The target is a Rap1a immunity protein domain-containing protein from Hyphomicrobiales.

Target sequence: MLQVKTLALASLIALSATQGYAQSQPEPSPQMAEFFAFDREAQEAFIGNGINMIGVVASQTASDIARCMNSWYSADSESQREKHAEIIDAMRRLPQYQPAAIVLAVVEKHCGKFERDE

Starting binder: SIKEKLKELIRLMIKIVSKEHVDEKDIKKIKKKAAEIIGETDNPFVIKFVKNLVMNFLKLIKNPETIKKILKFFLELLESL

The two are predicted to dock like this:
């Protein structure tokens, strides 16, 4: 069921069809409301550490995803800030979900979807 | 395993930030555990995660409720993945 919730997030993004910037404004989840109350430094810290943690798991279970993440989320700070901005924008469009779920969904959008425990 | 060592570090951070006051000994414990994890791996994601987690902990320790929430999110994410 937990794994289904992660996959359902990706499906819900596609089904929600919240196209373009800021058209639909669903009510934020409690966790997302807390995230939006963080200052930008804390938001980017959460996102950067979240991406790196997903990469730790990918490096052990899904090497193709890990290689993609290494290229996509490179050590360049300006590039990283662009990725953080993309994720924050996604959070604003999809505030009903948990922040970590959006981080994972954006990583999966760019680098491929995790499977169940192999 | 590295996943369990990361969980141990995060639990240590949560325990420390939940105290009424955080002293220099507490910070040394976190840095020591982090250095042990970094020294046991060549995985760049692990090294980056641990370095950034400690740095962000030290930056955000003045807002203990915020950092505690962030640490709990990471612990839950590790359990999910």
């Amino acid at each position: 069921m937990l794994q289904v919730k992660t996959l359902a997030l990706a499906s819900l993004i596609a089904l929600s069809a919240t196209q373009g910037y800021a058209q639909s404004q669903p009510e934020p989840s409690p966790q997302m409301a807390e995230f939006f109350a963080f200052d930008r430094e804390a938001q980017e810290a959460f996102i950067g550490n979240g991406i790196n943690m997903i990469g730790v798991v990918a490096s052990q279970t899904a090497s193709d995803i890990a290689r993609c993440m290494n290229s996509w989320y490179s050590a360049d700070s300006e590039s990283q800030r662009e990725k953080h901005a993309e994720i924050i924008d996604a959070m604003r469009r999809l505030p009903q979900y948990q922040p970590a779920a959006i981080v994972l969904a954006v990583v999966e959008k760019h680098c491929g979807k995790f499977e169940r425990d192999e | 395993s590295i996943k369990e060592k990361l969980k141990e570090l995060i639990r240590l951070m949560i325990k420390i930030v939940s105290k009424e006051h955080v002293d220099e000994k507490d910070i040394k414990k976190i840095k020591k555990k982090a250095a042990e994890i970094i020294g046991e791996t060549d995985n760049p994601f692990v090294i980056k995660f641990v370095k950034n987690l400690v740095m962000n902990f030290l930056k955000l320790i003045k807002n203990p409720e915020t950092i505690k929430k962030i640490l709990k999110f990471f612990l839950e994410l590790l359990e999910s993945l």

All structures and binding effects described here are computational predictions, and none comes from an experiment.

## Mutant 1: F49Y and L78V

The F49Y/L78V mutant is predicted to be about as able to bind the target as the starting binder, which remains the parent. In binder helix 3, F49 lies against target N49, N52 and M53, while tyrosine meets target N52 and V56. In helix 4, the shorter valine only grazes target M53. Binder K59 loses its salt bridge to target E41, yet the pair of mutations appears tolerated.

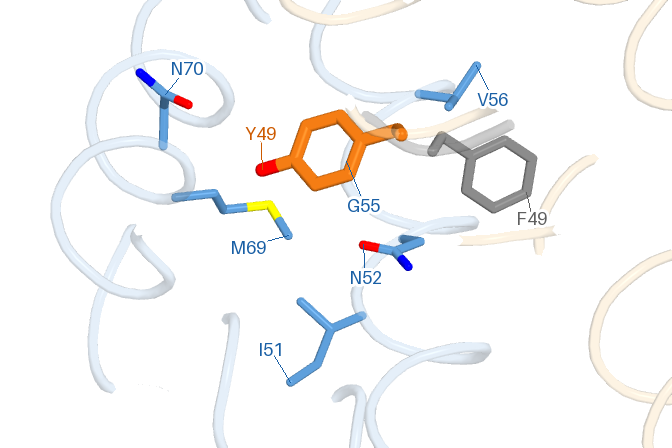
F49Y near target N52, G55 and V56, with the old binder overlaid on the new pose, the old side chain gray, the new one orange and target residues blue. In every panel, a dashed line is a polar contact in that particular model; the text counts only contacts that most of the models share.

## Mutant 2: F45W

If you make F45W, predicted binding goes up sharply. Both rings at this helix 3 position touch target N52, G55, V56, M69 and N70. The larger indole probably covers that surface more fully, helped by the room that glycine leaves. This mutant becomes the parent.

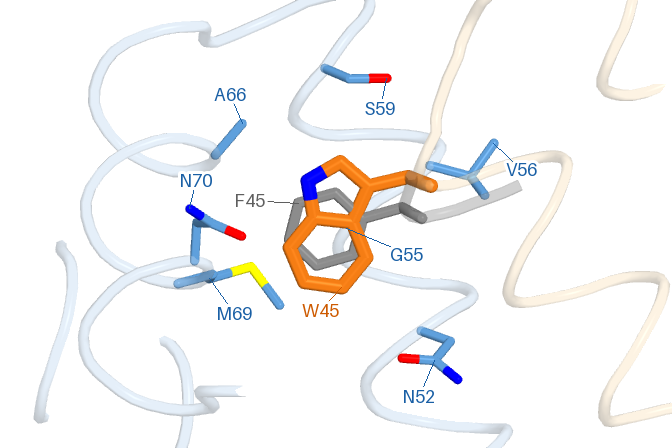
F45W among target N52, G55, V56, M69 and N70.

## Mutant 3: I70R

I70R seems to diminish predicted affinity greatly. In binder helix 4, isoleucine nestles against target F38 and F46, whereas arginine only brushes those rings and target A42. A long, charged side chain is likely a poor match for this nonpolar patch. I70 stays.

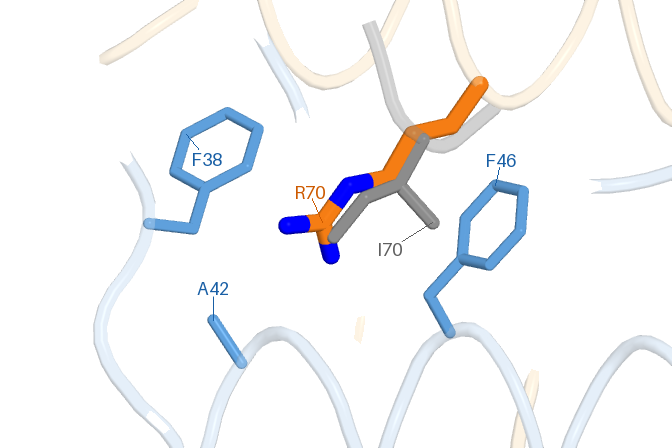
I70R beside target F38, A42 and F46.

## Mutant 4: K3I and N52S

With K3I and N52S, modelled binding improves greatly. Binder position 3, in helix 1, has no lasting contact with the target as either residue. In helix 3, the binder's N52 hardly reaches target N49 and N52, but serine hydrogen-bonds to both. Binder K48 also gains a hydrogen bond to target N70, and binder K62 a salt bridge to target E41. The small hydroxyl is a plausible cause, though neither mutation is tested alone. Both are carried forward.

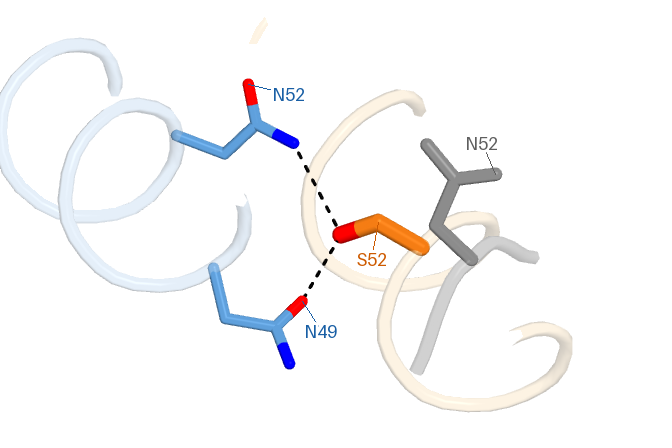
N52S facing target N49 and N52.

## Mutant 5: N56D and K62I

Should N56D and K62I be adopted, the target is expected to be held more weakly. Aspartate keeps the helix 3 contact with target A45 and adds a hydrogen bond to target N49. Isoleucine at binder loop position 62 gives up the salt bridge to target E41. Both mutations make the binder more negative near that glutamate, which may be unfavorable. The parent stands.

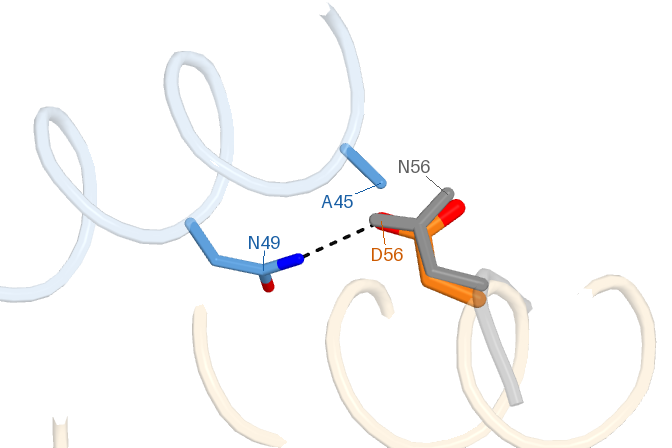
N56D near target A45 and N49.

## Mutant 6: L78Q

Predicted engagement of the target by the L78Q mutant is essentially unchanged. Glutamine rests on target M53 as leucine does, suggesting that this contact does not require a strictly nonpolar side chain. The parent keeps L78.

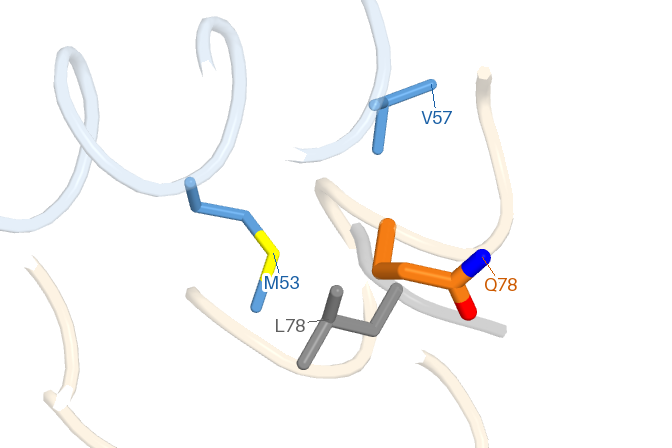
L78Q near target M53 and V57, with the old binder overlaid on the new pose.

## Mutant 7: W45F and F74N

The W45F/F74N mutant is predicted to be much less able to bind the target. Phenylalanine at binder position 45 loses target N52 and M69 while picking up S59 and A66. In helix 4, asparagine trades the broad contact of F74 with target F46, N49, G50 and M53 for a hydrogen bond to N49. Undoing the favorable tryptophan confounds the result, so the cost of F74N itself is unknown. Neither is kept.

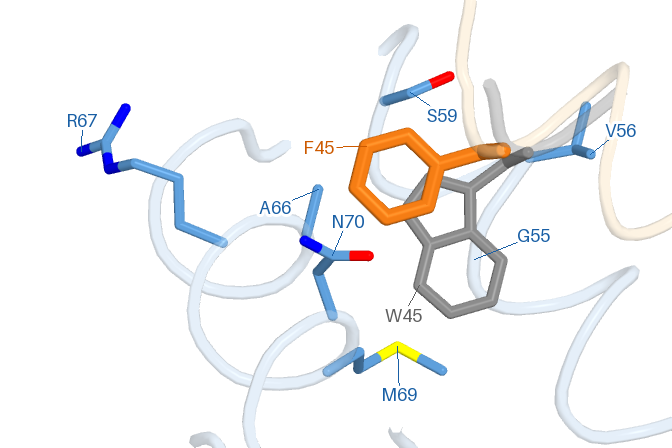
W45F among target G55, V56, S59, A66 and N70.

## Mutant 8: N43T and K62Y

If you make N43T and K62Y, computed binding goes down. Binder loop residue N43 hydrogen-bonds to target S59, which the shorter threonine scarcely reaches. Tyrosine loses the lysine's salt bridge to target E41 and finds no other partner. Either loss could contribute, and the parent is retained.

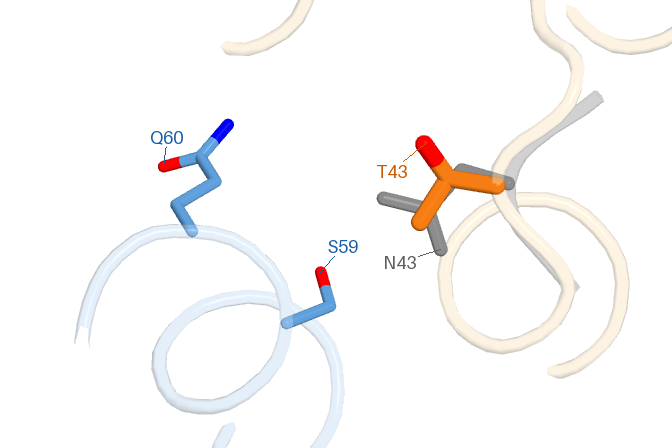
N43T near target S59 and Q60.

## Mutant 9: W45F and F49A

W45F with F49A seems to diminish predicted affinity severely. Binder position 45 again loses target N52 and M69. Alanine touches only target N52, giving up the ring's contacts with target N49 and M53, and the hydrogen bond from binder S52 to target N52 disappears. Shrinking both side chains probably leaves the interface underfilled. Both mutations are dropped.

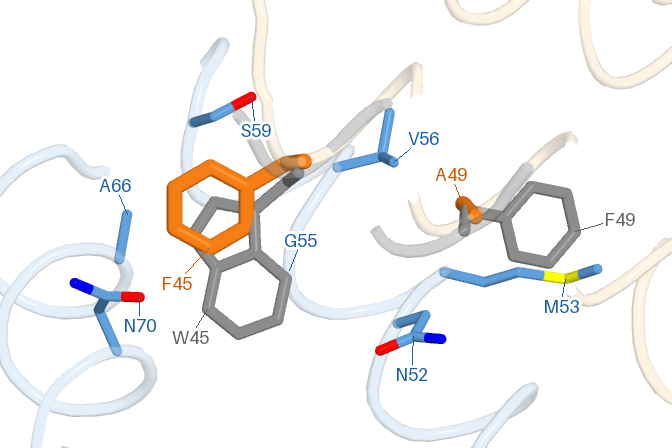
W45F and F49A along target N52, M53, G55 and V56.

## Mutant 10: L53K and L60F

With L53K and L60F, modelled binding weakens greatly. Both lie in binder helix 3. The backbone hydrogen bond from position 53 to target N49 is lost with lysine, and the ring at position 60 meets target A42 and A45 where leucine meets E41 and A42. Added charge or bulk may disturb how the helix sits, but the effects cannot be separated. Both leucines stay.

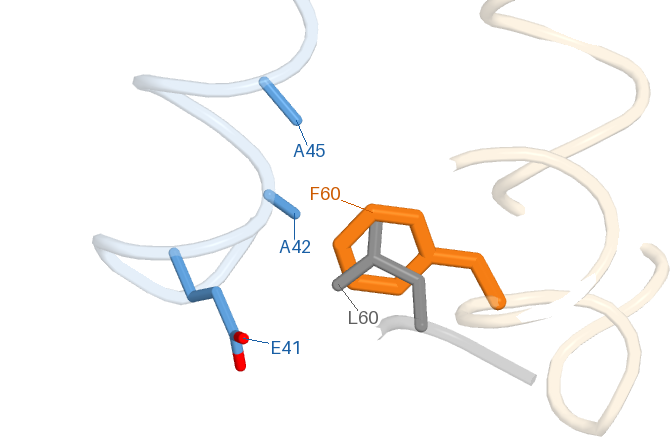
L60F beside target E41, A42 and A45.

## Mutant 11: L78F

Should L78F be adopted, the target is expected to be held more weakly. The ring keeps target M53 and also reaches V57, but binder L60 and K62 lose their contacts with target E41. Extra bulk here may unsettle the fit elsewhere. The parent is unchanged.

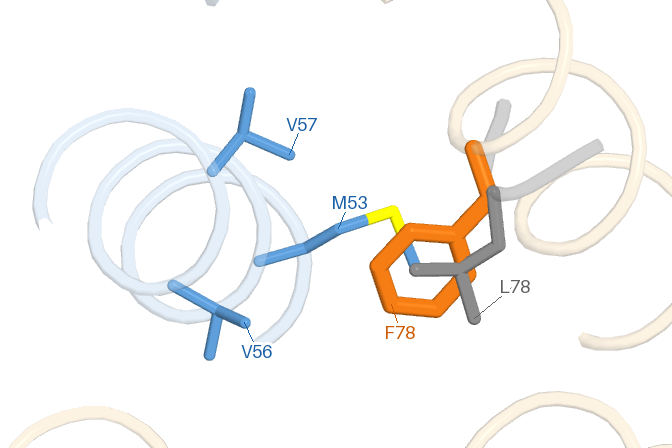
L78F near target M53, V56 and V57, with the old binder overlaid on the new pose.

## Mutant 12: V46Y and K62N

Predicted engagement of the target by the V46Y/K62N mutant strengthens. In binder helix 3, tyrosine preserves the valine's contact with target V56 and adds a hydrogen bond to target Q60. Asparagine forfeits the salt bridge to target E41, against which binder K59 now rests. That bridge is thus dispensable in this context, and the tyrosine's reach is a likely but unisolated source of the gain. This mutant becomes the parent.

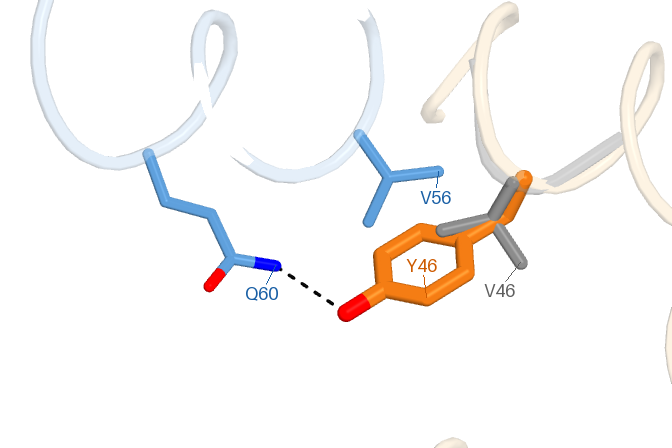
V46Y beside target V56 and Q60.

## Mutant 13: L77V

The L77V mutant is predicted to be about as able to bind the target as the parent. Leucine at this helix 4 position only skims target M53, while valine settles against it. The small change in nonpolar contact brings no clear benefit, and L77 stays.

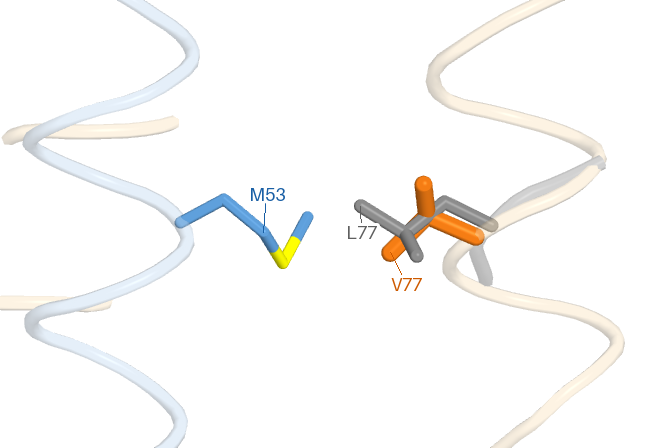
L77V next to target M53.

## Mutant 14: Y46V and F73Q

If you make Y46V and F73Q, predicted binding falls steeply. Valine loses the hydrogen bond to target Q60. In helix 4, F73 lies against target F46 and A100, while glutamine meets target Q31, F46 and P99. Binder K48 also loses its hydrogen bonds. Glutamine may be a poorer partner for the target's ring, though the reversion at position 46 could share the blame. Neither is kept.

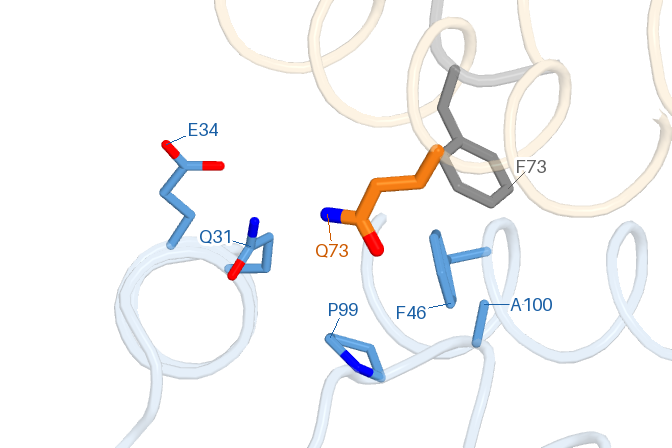
F73Q among target Q31, F46, P99 and A100.

## Mutant 15: F49I

F49I seems to diminish predicted affinity greatly. Isoleucine still touches target N49, N52 and M53 and adds V56, but the binder sits differently. Binder K48 and S52 lose hydrogen bonds to target N52, and binder L53 loses its bond to target N49. A flat ring probably permits a fit that a branched side chain disrupts. F49 stays.

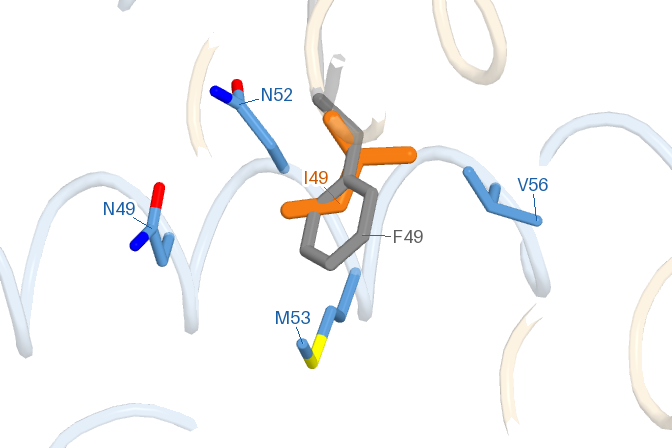
F49I among target N49, N52, M53 and V56.

## Mutant 16: K48A and L78W

With K48A and L78W, modelled binding weakens greatly. Binder K48, in helix 3, hydrogen-bonds to target N70 and, through the backbone, to target N52, whereas alanine makes only glancing contact with N52. Tryptophan spans target M53 and V56, and the binder moves on the target. The result echoes the cost of a ring in L78F, but the lost hydrogen bonds may matter too. The parent stands.

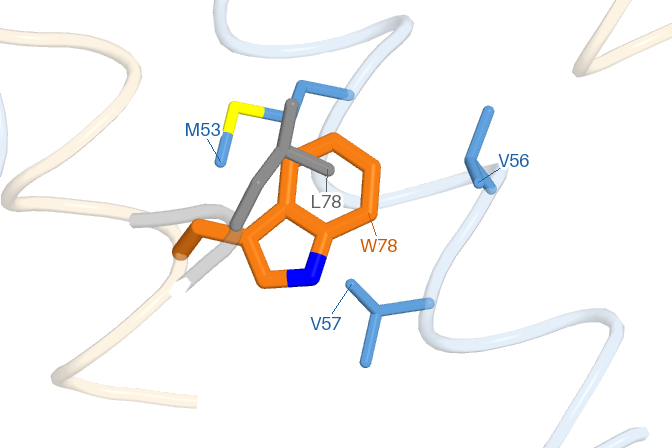
L78W near target M53, V56 and V57, with the old binder overlaid on the new pose.

## Mutant 17: F49H and T66F

Should F49H and T66F be adopted, the target is expected to be held far more weakly. Histidine hydrogen-bonds to target N52 and touches V56, but leaves target N49 and M53. In helix 4, phenylalanine extends the threonine's contact with target F38 to A42. The binder repositions, parting its W45 from target N52 and V56 and its N43 from target S59. A smaller, polar ring at 49 or added bulk at 66 could be responsible. Neither is kept.

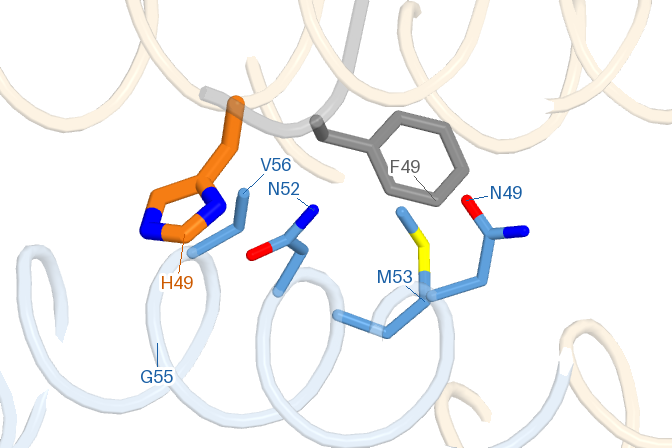
F49H near target N49, N52, M53 and V56.

## The best design

Mutant 12 is the best overall and is predicted to bind far better than the start, with a confidently modelled interface. It carries K3I, F45W, V46Y, N52S and K62N.

Final binder: SIIEKLKELIRLMIKIVSKEHVDEKDIKKIKKKAAEIIGETDNPWYIKFVKSLVMNFLKLINNPETIKKILKFFLELLESL

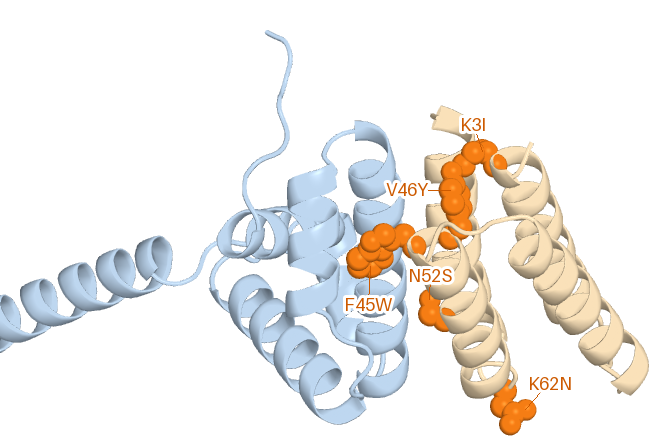
The final complex, with the target pale blue, the binder pale orange and side chains that differ from the start as orange spheres.

## What the target wants

The predictions favor an interface carried by binder helices 3 and 4. The clearest preferences, each backed by a lone mutation, are tryptophan at binder 45 over target G55, V56 and M69, phenylalanine over isoleucine at 49, and isoleucine over arginine at 70 beside target F38. Tyrosine also appears tolerated at 49.

Paired mutations give less certain support for a small hydroxyl at binder 52 facing target N49 and N52, and for tyrosine at 46 reaching target Q60. They also favor keeping binder N43 and K48 for hydrogen bonds to target S59 and N70, leucines at 53 and 60, and phenylalanines at 73 and 74.

There is more latitude at binder 77, which accepts valine, and at 78, which accepts glutamine and apparently valine. The salt bridge from 62 is not required. The predictions argue against charge at 70, large rings at 78, and branched or smaller residues at 49. An added contact is no guarantee of better predicted binding, especially when the binder moves and loses hydrogen bonds around target N49 and N52.